# Nanobody recognition of ribosomal protein L18e

The target was the 50S ribosomal protein L18e from the Asgard group.

Target sequence: MIKPLKSTNPLKHDLLIKLWSTKRRSWRTVAKKLSKSKKESIRVNLSKINKLTKENDIIVVPGKILGDGNLDHKLTLAAFSFSETTRNKLLQNKIKILTIEELLESNPKGSKIKIIT

Starting nanobody, numbered sequentially along the chain: QVQLVESGGGVVQPGRSLRLSCAASGSDFDLYATGWYRQAPGKQRELVASIIIGLDSTNYADSVKGRFTISRDNSKNTMYLQMNSLKPEDTAVYYCYAVASGRGYSPYGNLYYYWGQGTQVTVSS

Predicted complex (target, then binder):
Amino acid sequence: MIKPLKSTNPLKHDLLIKLWSTKRRSWRTVAKKLSKSKKESIRVNLSKINKLTKENDIIVVPGKILGDGNLDHKLTLAAFSFSETTRNKLLQNKIKILTIEELLESNPKGSKIKIIT
Amino acid sequence: QVQLVESGGGVVQPGRSLRLSCAASGSDFDLYATGWYRQAPGKQRELVASIIIGLDSTNYADSVKGRFTISRDNSKNTMYLQMNSLKPEDTAVYYCYAVASGRGYSPYGNLYYYWGQGTQVTVSS
Repeated sequence: MIKPLKSTNPLKHDLLIKLWSTKRRSWRTVAKKLSKSKKESIRVNLSKINKLTKENDIIVVPGKILGDGNLDHKLTLAAFSFSETTRNKLLQNKIKILTIEELLESNPKGSKIKIIT
Repeated sequence: QVQLVESGGGVVQPGRSLRLSCAASGSDFDLYATGWYRQAPGKQRELVASIIIGLDSTNYADSVKGRFTISRDNSKNTMYLQMNSLKPEDTAVYYCYAVASGRGYSPYGNLYYYWGQGTQVTVSS
């Protein structure tokens, strides 16, 4: 029985395979950006997301969402990771949050997703 | 269906090198990823190295980074793991694997893992 490796981000490997296998340009773009090395990994604050998005957008951050700033409109927000405090802030503000895998499962064609890096 | 056959294992002293090979055969599949897992006695199988085909992405376990190199020879349907500076903790059965779907099928939820029989690598004085 295979259990998670001690190596960094074992779930990332399986997710990259799933994203790439969709053959969809949007999900393959997410895979390319998520596959970057740790030094180049994507980290995005809520303030940047707020500036670049509109109500009801479907947002994918192929990296970590950091907690600086706030969102002043409702949207669907998916990321590889959220800090616990960021997750709690978003839930208190009634923002729909997902993992990238959860969004992929419900939207395998990647329709209308907006990728923020 | 995909069939995978590993070779190249053996007994070597610490600090030496080995090159593992994994030959893939079969028909009517699209290949998305290939790589190596290893399993030491009494331990769980762990990812060693992988390639996601087309993404130009390789992934290595931290314990082997800088020492092991994964590569493919598309003309021979063969994947390799070059293992340098071997340590006793690298002792394990090494399994190659592939992730594939049937040709022409949407892979959404229909990805399959295929495994070789494994090849033993033993690093000891």

All structures and outcomes here are computed predictions, untested by experiment.

## 1. G54M

With G54M, the predicted association with the target deteriorated sharply from that of the starting design, which remained the reference. Gly54, in the binder's CDR2, had only grazed target Trp20, and the mutant could not be placed on the target with confidence. A long side chain probably found no room there.

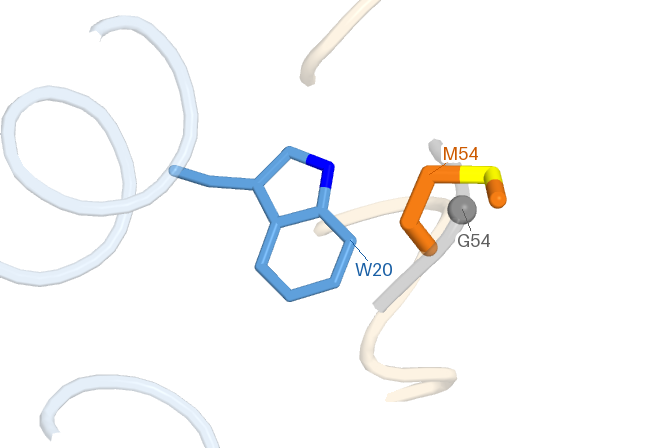
G54M beside target Trp20, with the old side chain in gray, the new one in orange and the target in blue. Throughout, dashed lines are the polar contacts of just the one model drawn; the text counts only contacts that most of the models share.

## 2. G102R

When the binder carried G102R, its predicted affinity rose, and this mutant became the reference. Neither glycine nor arginine at this CDR3 position held a steady contact with the target. The pose shifted, but the contacts did not explain the gain.

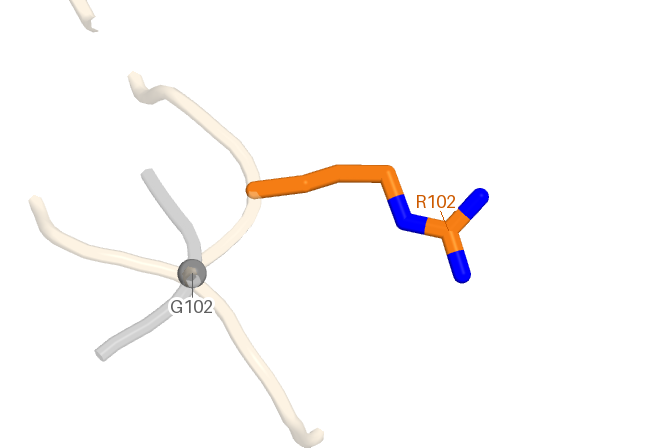
G102R, with no target residue near enough to be drawn.

## 3. Y32F+S50F+Y108W

Y32F+S50F+Y108W rendered the binder neither more nor less potent in the prediction, and was not kept. In CDR1, Phe32 lay against target Trp20 and Ser21, where tyrosine had met Ser21 and Lys23. In CDR2, Phe50 replaced serine's hydrogen bond to target His13 with packing. In CDR3, Trp108 retained tyrosine's contacts with target Leu104 and Pro108 and added Lys18 and Thr22.

The pose shifted, bringing binder Leu47, Tyr97 and Tyr113 against target His13. The extra packing may merely have offset the lost hydrogen bond.

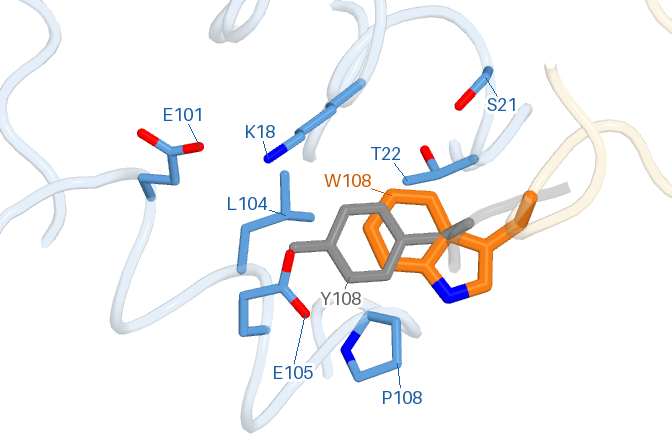
Y108W with target Lys18, Thr22, Leu104 and Pro108.

## 4. I52V

Owing to I52V, the modelled complex weakened, and the reference stood. Ile52 in CDR2 had spanned target His13, Leu16, Ile17 and Trp20, whereas valine, a methylene shorter, reached only Trp20. Binder Leu55 gained a contact with target Ala31, apparently too little to repay the lost hydrophobic packing.

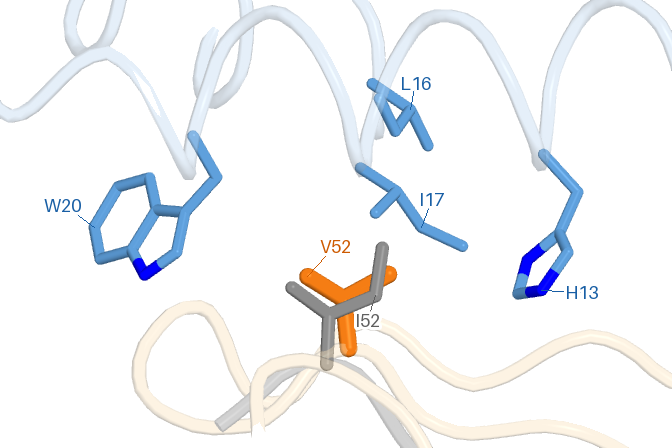
I52V with target His13, Leu16, Ile17 and Trp20.

## 5. P107G+Y108P

When P107G+Y108P was introduced, the predicted verdict was improvement, and the mutant became the reference. Binder Pro107 had rested on target Ser21, and Gly107 now formed a backbone-to-backbone hydrogen bond with it. The binder's new Pro108 met target Lys18 and Leu104, where tyrosine had met Leu104 and Pro108. In the shifted pose, binder Ser106 also reached target Thr22 and Lys23.

Glycine is flexible and has the amide hydrogen that proline lacks, so moving the proline along may have let CDR3 fit more closely. Neither substitution was tested alone.

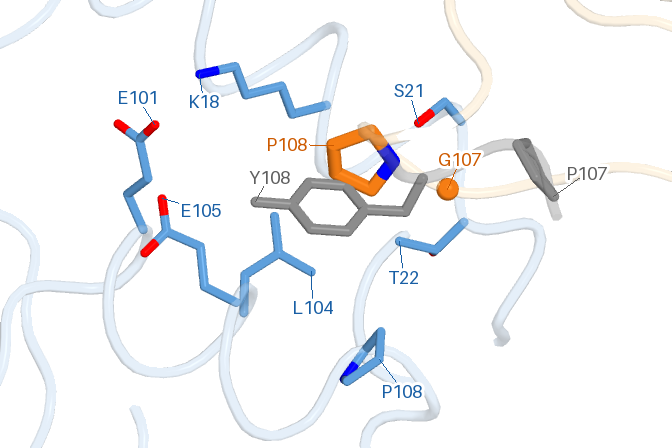
P107G+Y108P with target Lys18, Ser21, Thr22 and Leu104.

## 6. A33M+L55V+S57K

With A33M+L55V+S57K, the predicted association deteriorated, and the mutant was set aside. Met33 in CDR1 touched target Ile17, as alanine had. In CDR2, Val55 kept leucine's partners, target Trp20, Ala31, Lys32 and Ser35, while Lys57, like serine, only skimmed target His13, Leu16 and Ser35.

The contacts changed elsewhere. Binder Tyr32 traded target Lys23 for Trp20, and binder Tyr105 gained a backbone hydrogen bond to Lys23. However, binder Ser50 lost its hydrogen bond to target His13 and binder Ile52 left Trp20, which may account for the decline.

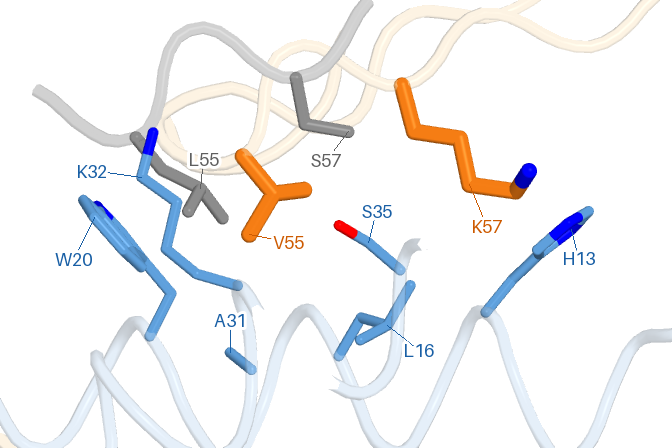
L55V and S57K with target His13, Leu16, Trp20, Ala31, Lys32 and Ser35.

## 7. N59R+S106K+L111W

When the binder carried N59R+S106K+L111W, its predicted affinity fell steeply, so the reference stood. Arg59 in CDR2 added target Pro10 to asparagine's contact with His13. In CDR3, Lys106 lost serine's hold on target Thr22 and Lys23. Trp111 touched target Lys18 and hydrogen-bonded to Ser21, against which leucine had rested.

As the pose shifted, binder Gly107 lost its backbone bond, and binder Pro108 left target Lys18 and Leu104 for target Pro108. Added bulk, or positive charge near the target's lysines, may have displaced the loop.

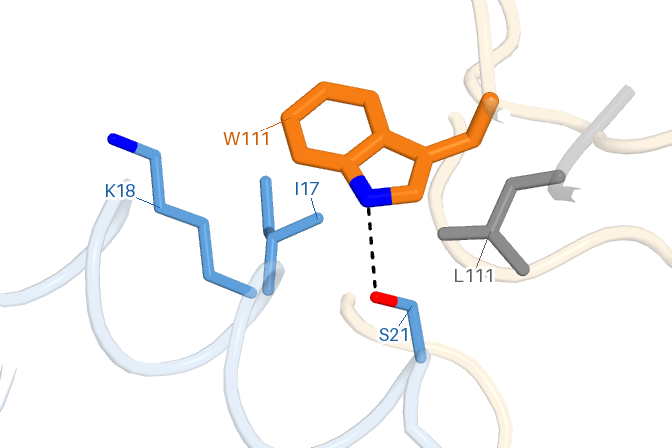
L111W with target Ile17, Lys18 and Ser21.

## 8. Y32N+L111Y

Y32N+L111Y rendered the binder less potent in the prediction, and was dropped. Asn32 hydrogen-bonded to target Ser21 but lacked tyrosine's contact with Lys23, while Tyr111 lay against Ser21 as leucine had.

The pose shifted, and the backbone bond of binder Gly107 moved from target Ser21 to Thr22. Binder Ser106 lost Thr22, and binder Pro108 exchanged target Lys18 for target Pro108. The new hydrogen bond apparently did not compensate for a missing ring and a displaced CDR3.

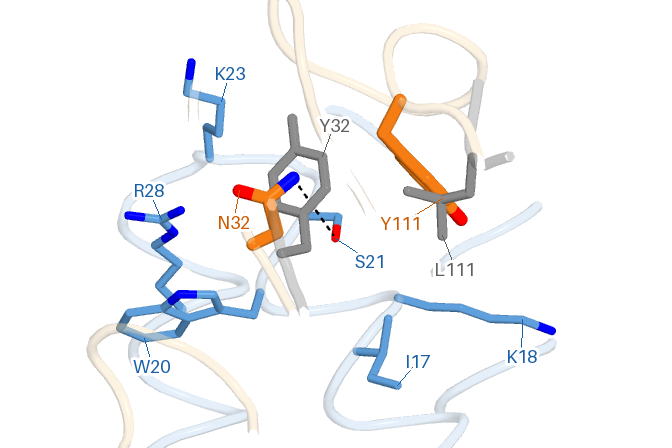
Y32N+L111Y with target Lys18, Trp20, Ser21 and Lys23.

## 9. G54L+P108K

Owing to G54L+P108K, the modelled complex weakened greatly, and the reference was retained. Binder Gly54 had brushed target Trp20, and binder Pro108 had lain against target Lys18 and Leu104, but the mutant had no reliable placement. Leucine may have crowded position 54, as methionine seemed to, although Lys108 also removed a rigid ring and put positive charge near target Lys18.

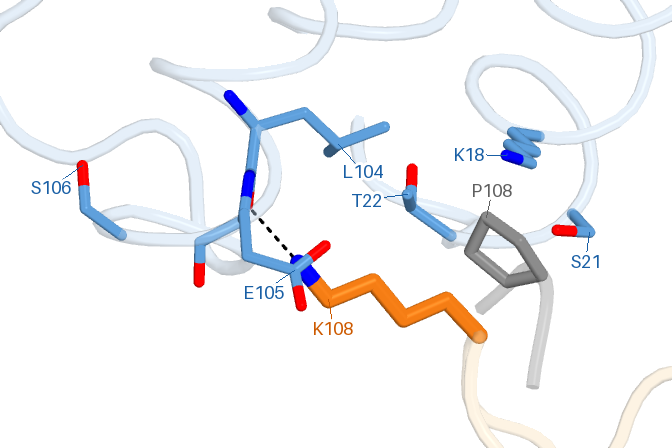
P108K with target Lys18, Ser21, Thr22 and Leu104.

## 10. I52V+G54A+S57Y

When I52V+G54A+S57Y was introduced, the predicted verdict was improvement, and this mutant became the reference. Val52 kept target His13, Leu16 and Ile17 but gave up Trp20, which Ala54 now met more fully than glycine had. Tyr57 spread over target Lys12, His13, Leu16 and Ser35, a surface that serine had scarcely reached.

Binder Leu47 gained packing with target Asn9, binder Ser50 hydrogen-bonded to it, and binder Tyr32 moved from target Lys23 to Trp20. The backbone bond from binder Ile53 to Trp20 was lost, as was the contact of binder Pro108 with target Leu104. Since I52V alone had been unfavorable, the new methyl group and aromatic ring probably outweighed or removed its cost, though their shares could not be separated.

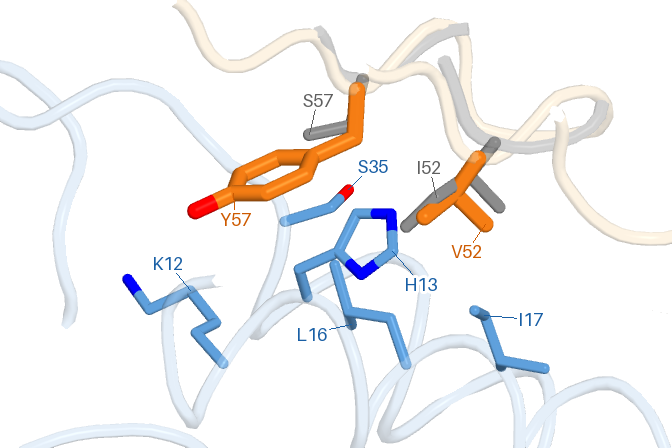
I52V and S57Y with target Lys12, His13, Leu16, Ile17 and Ser35, the old binder overlaid on the new pose.

## 11. Y32V+A54S+L55M

With Y32V+A54S+L55M, the predicted association deteriorated severely, and the reference stood. Val32 touched target Ile17 in place of tyrosine's Trp20 and Ser21. Ser54 added a hydrogen bond to alanine's contact with Trp20, and Met55 kept all of leucine's partners. Binder Asp30 lost its salt bridge to target Lys23, suggesting that the ring at position 32 had helped to seat CDR1.

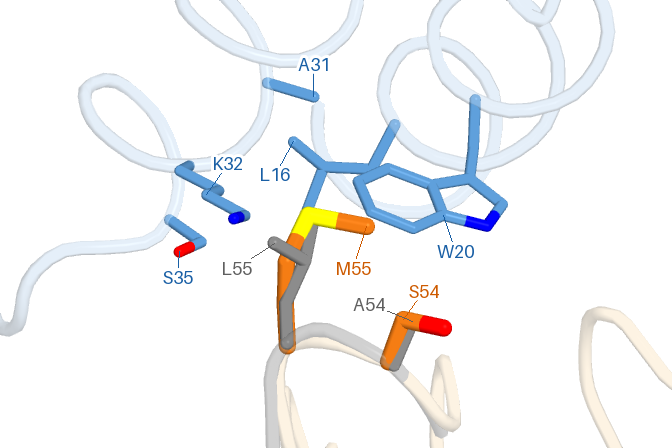
A54S and L55M with target Leu16, Trp20, Ala31, Lys32 and Ser35.

## 12. L111D+Y114L

When the binder carried L111D+Y114L, its predicted affinity fell, and the mutant was discarded. In CDR3, Leu114 settled against target Met1, which tyrosine had only grazed. Asp111 hydrogen-bonded to target Ser21 but surrendered leucine's packing with Ile17, Lys18 and Ser21. A short, charged side chain probably suited this partly nonpolar surface poorly.

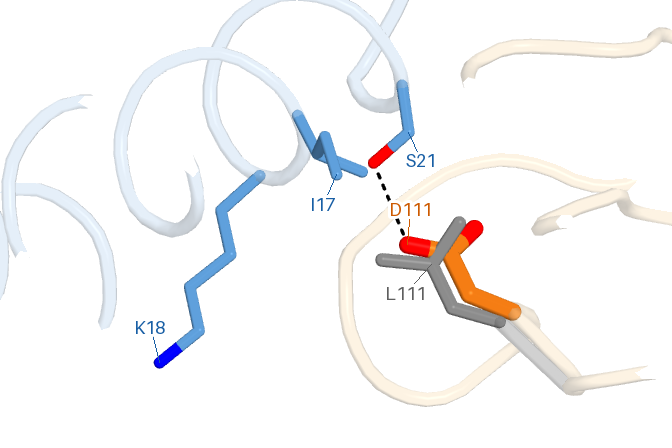
L111D with target Ile17, Lys18 and Ser21.

## 13. Y113M

Y113M left the binder's predicted potency about the same, and was not adopted. Tyr113 in CDR3 had rested on target Pro4, whereas methionine merely brushed Ile2 and Lys3. This contact with the target's N-terminal stretch evidently mattered little.

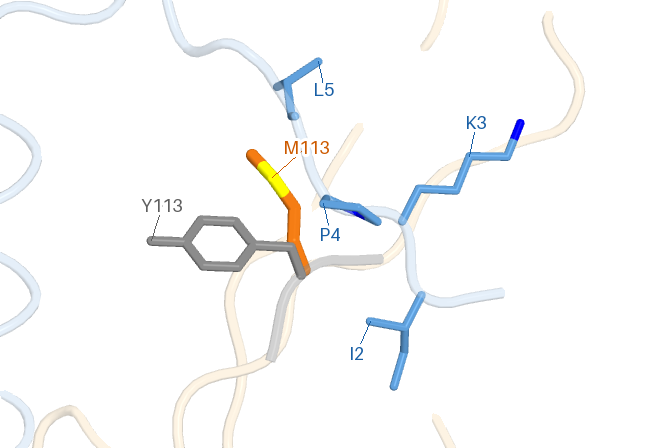
Y113M with target Ile2, Lys3, Pro4 and Leu5.

## 14. Y57V+G107L

Owing to Y57V+G107L, the modelled complex weakened, and the reference stayed. Val57 retained only target Leu16 from tyrosine's broad footprint. Leu107 touched target Pro108 but lost glycine's backbone bond to Ser21. Binder Pro108 also left target Lys18, and binder Leu111 left Ile17. Both CDR2 and CDR3 thus lost contacts, and either could have caused the decline.

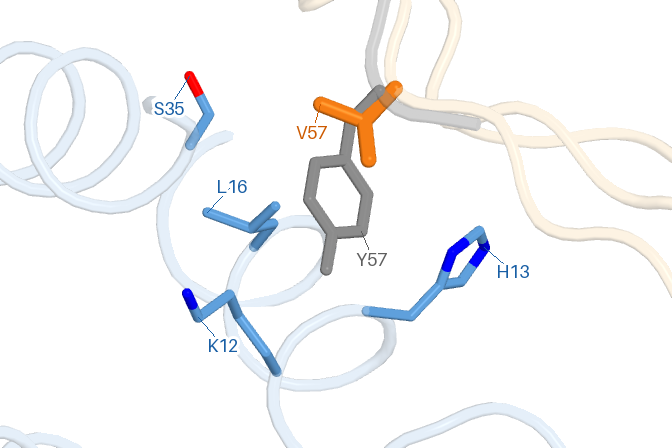
Y57V with target Lys12, His13, Leu16 and Ser35.

## 15. Y32N+V99N+Y113V

When Y32N+V99N+Y113V was introduced, the predicted verdict was severe impairment, and the reference stood. Asn32 met target Ile17 instead of Trp20 and Ser21. In CDR3, Asn99 kept valine's contact with Ile17 but set a polar amide against that hydrocarbon, and Val113 lost target Pro4.

The salt bridge from binder Asp30 to target Lys23 vanished, as did the contacts of binder Leu47 and Ser50 with target Asn9. Removing the ring at position 32 again coincided with a decline, although never as a lone substitution.

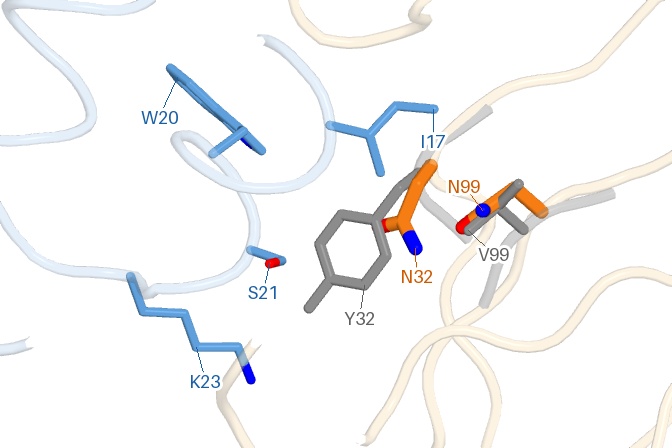
Y32N and V99N with target Ile17, Trp20, Ser21 and Lys23.

## The final design and the target's preferences

The best design was mutant 10, carrying I52V+G54A+S57Y+G102R+P107G+Y108P. It was predicted to bind far better than the starting nanobody, through a confidently modelled interface.

Final sequence: QVQLVESGGGVVQPGRSLRLSCAASGSDFDLYATGWYRQAPGKQRELVASIVIALDYTNYADSVKGRFTISRDNSKNTMYLQMNSLKPEDTAVYYCYAVASRRGYSGPGNLYYYWGQGTQVTVSS

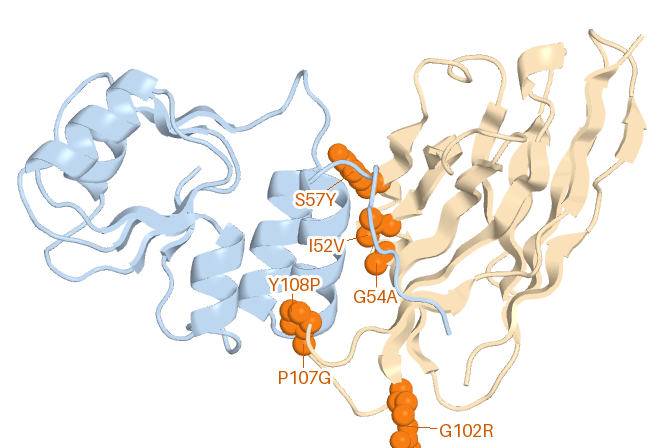
The final complex, with the target in pale blue, the binder in pale orange and side chains that differ from the start as orange spheres.

The predictions favored nonpolar cover for the target helix running from Lys12 to Thr22. Binder Ala33, Val52, Val99 and Leu111 surrounded target Ile17, while binder Leu55 and the broad ring of Tyr57 bridged target Leu16 and Ser35. Valine at 52 was favored only alongside Ala54 and Tyr57. Target Trp20 was best met by an aromatic residue at binder position 32 and a very small one at 54.

Polar contacts framed this core: binder Asp30 paired with target Lys23, and binder Ser50 bonded to target Asn9 and His13. In CDR3, the predictions favored a compact Ser106, Gly107 and Pro108, with a backbone bond to target Ser21. Arg102 helped without steady contact, and position 113 tolerated methionine.

The predictions argued against bulk at binder positions 54, 106 and 107, loss of the ring at 32 or 57, and aromatic or charged replacements for Leu111. Most of these lessons came from combined substitutions and remain inferences. Repeatedly, a new side-chain hydrogen bond failed to rescue a mutant that had lost established contacts.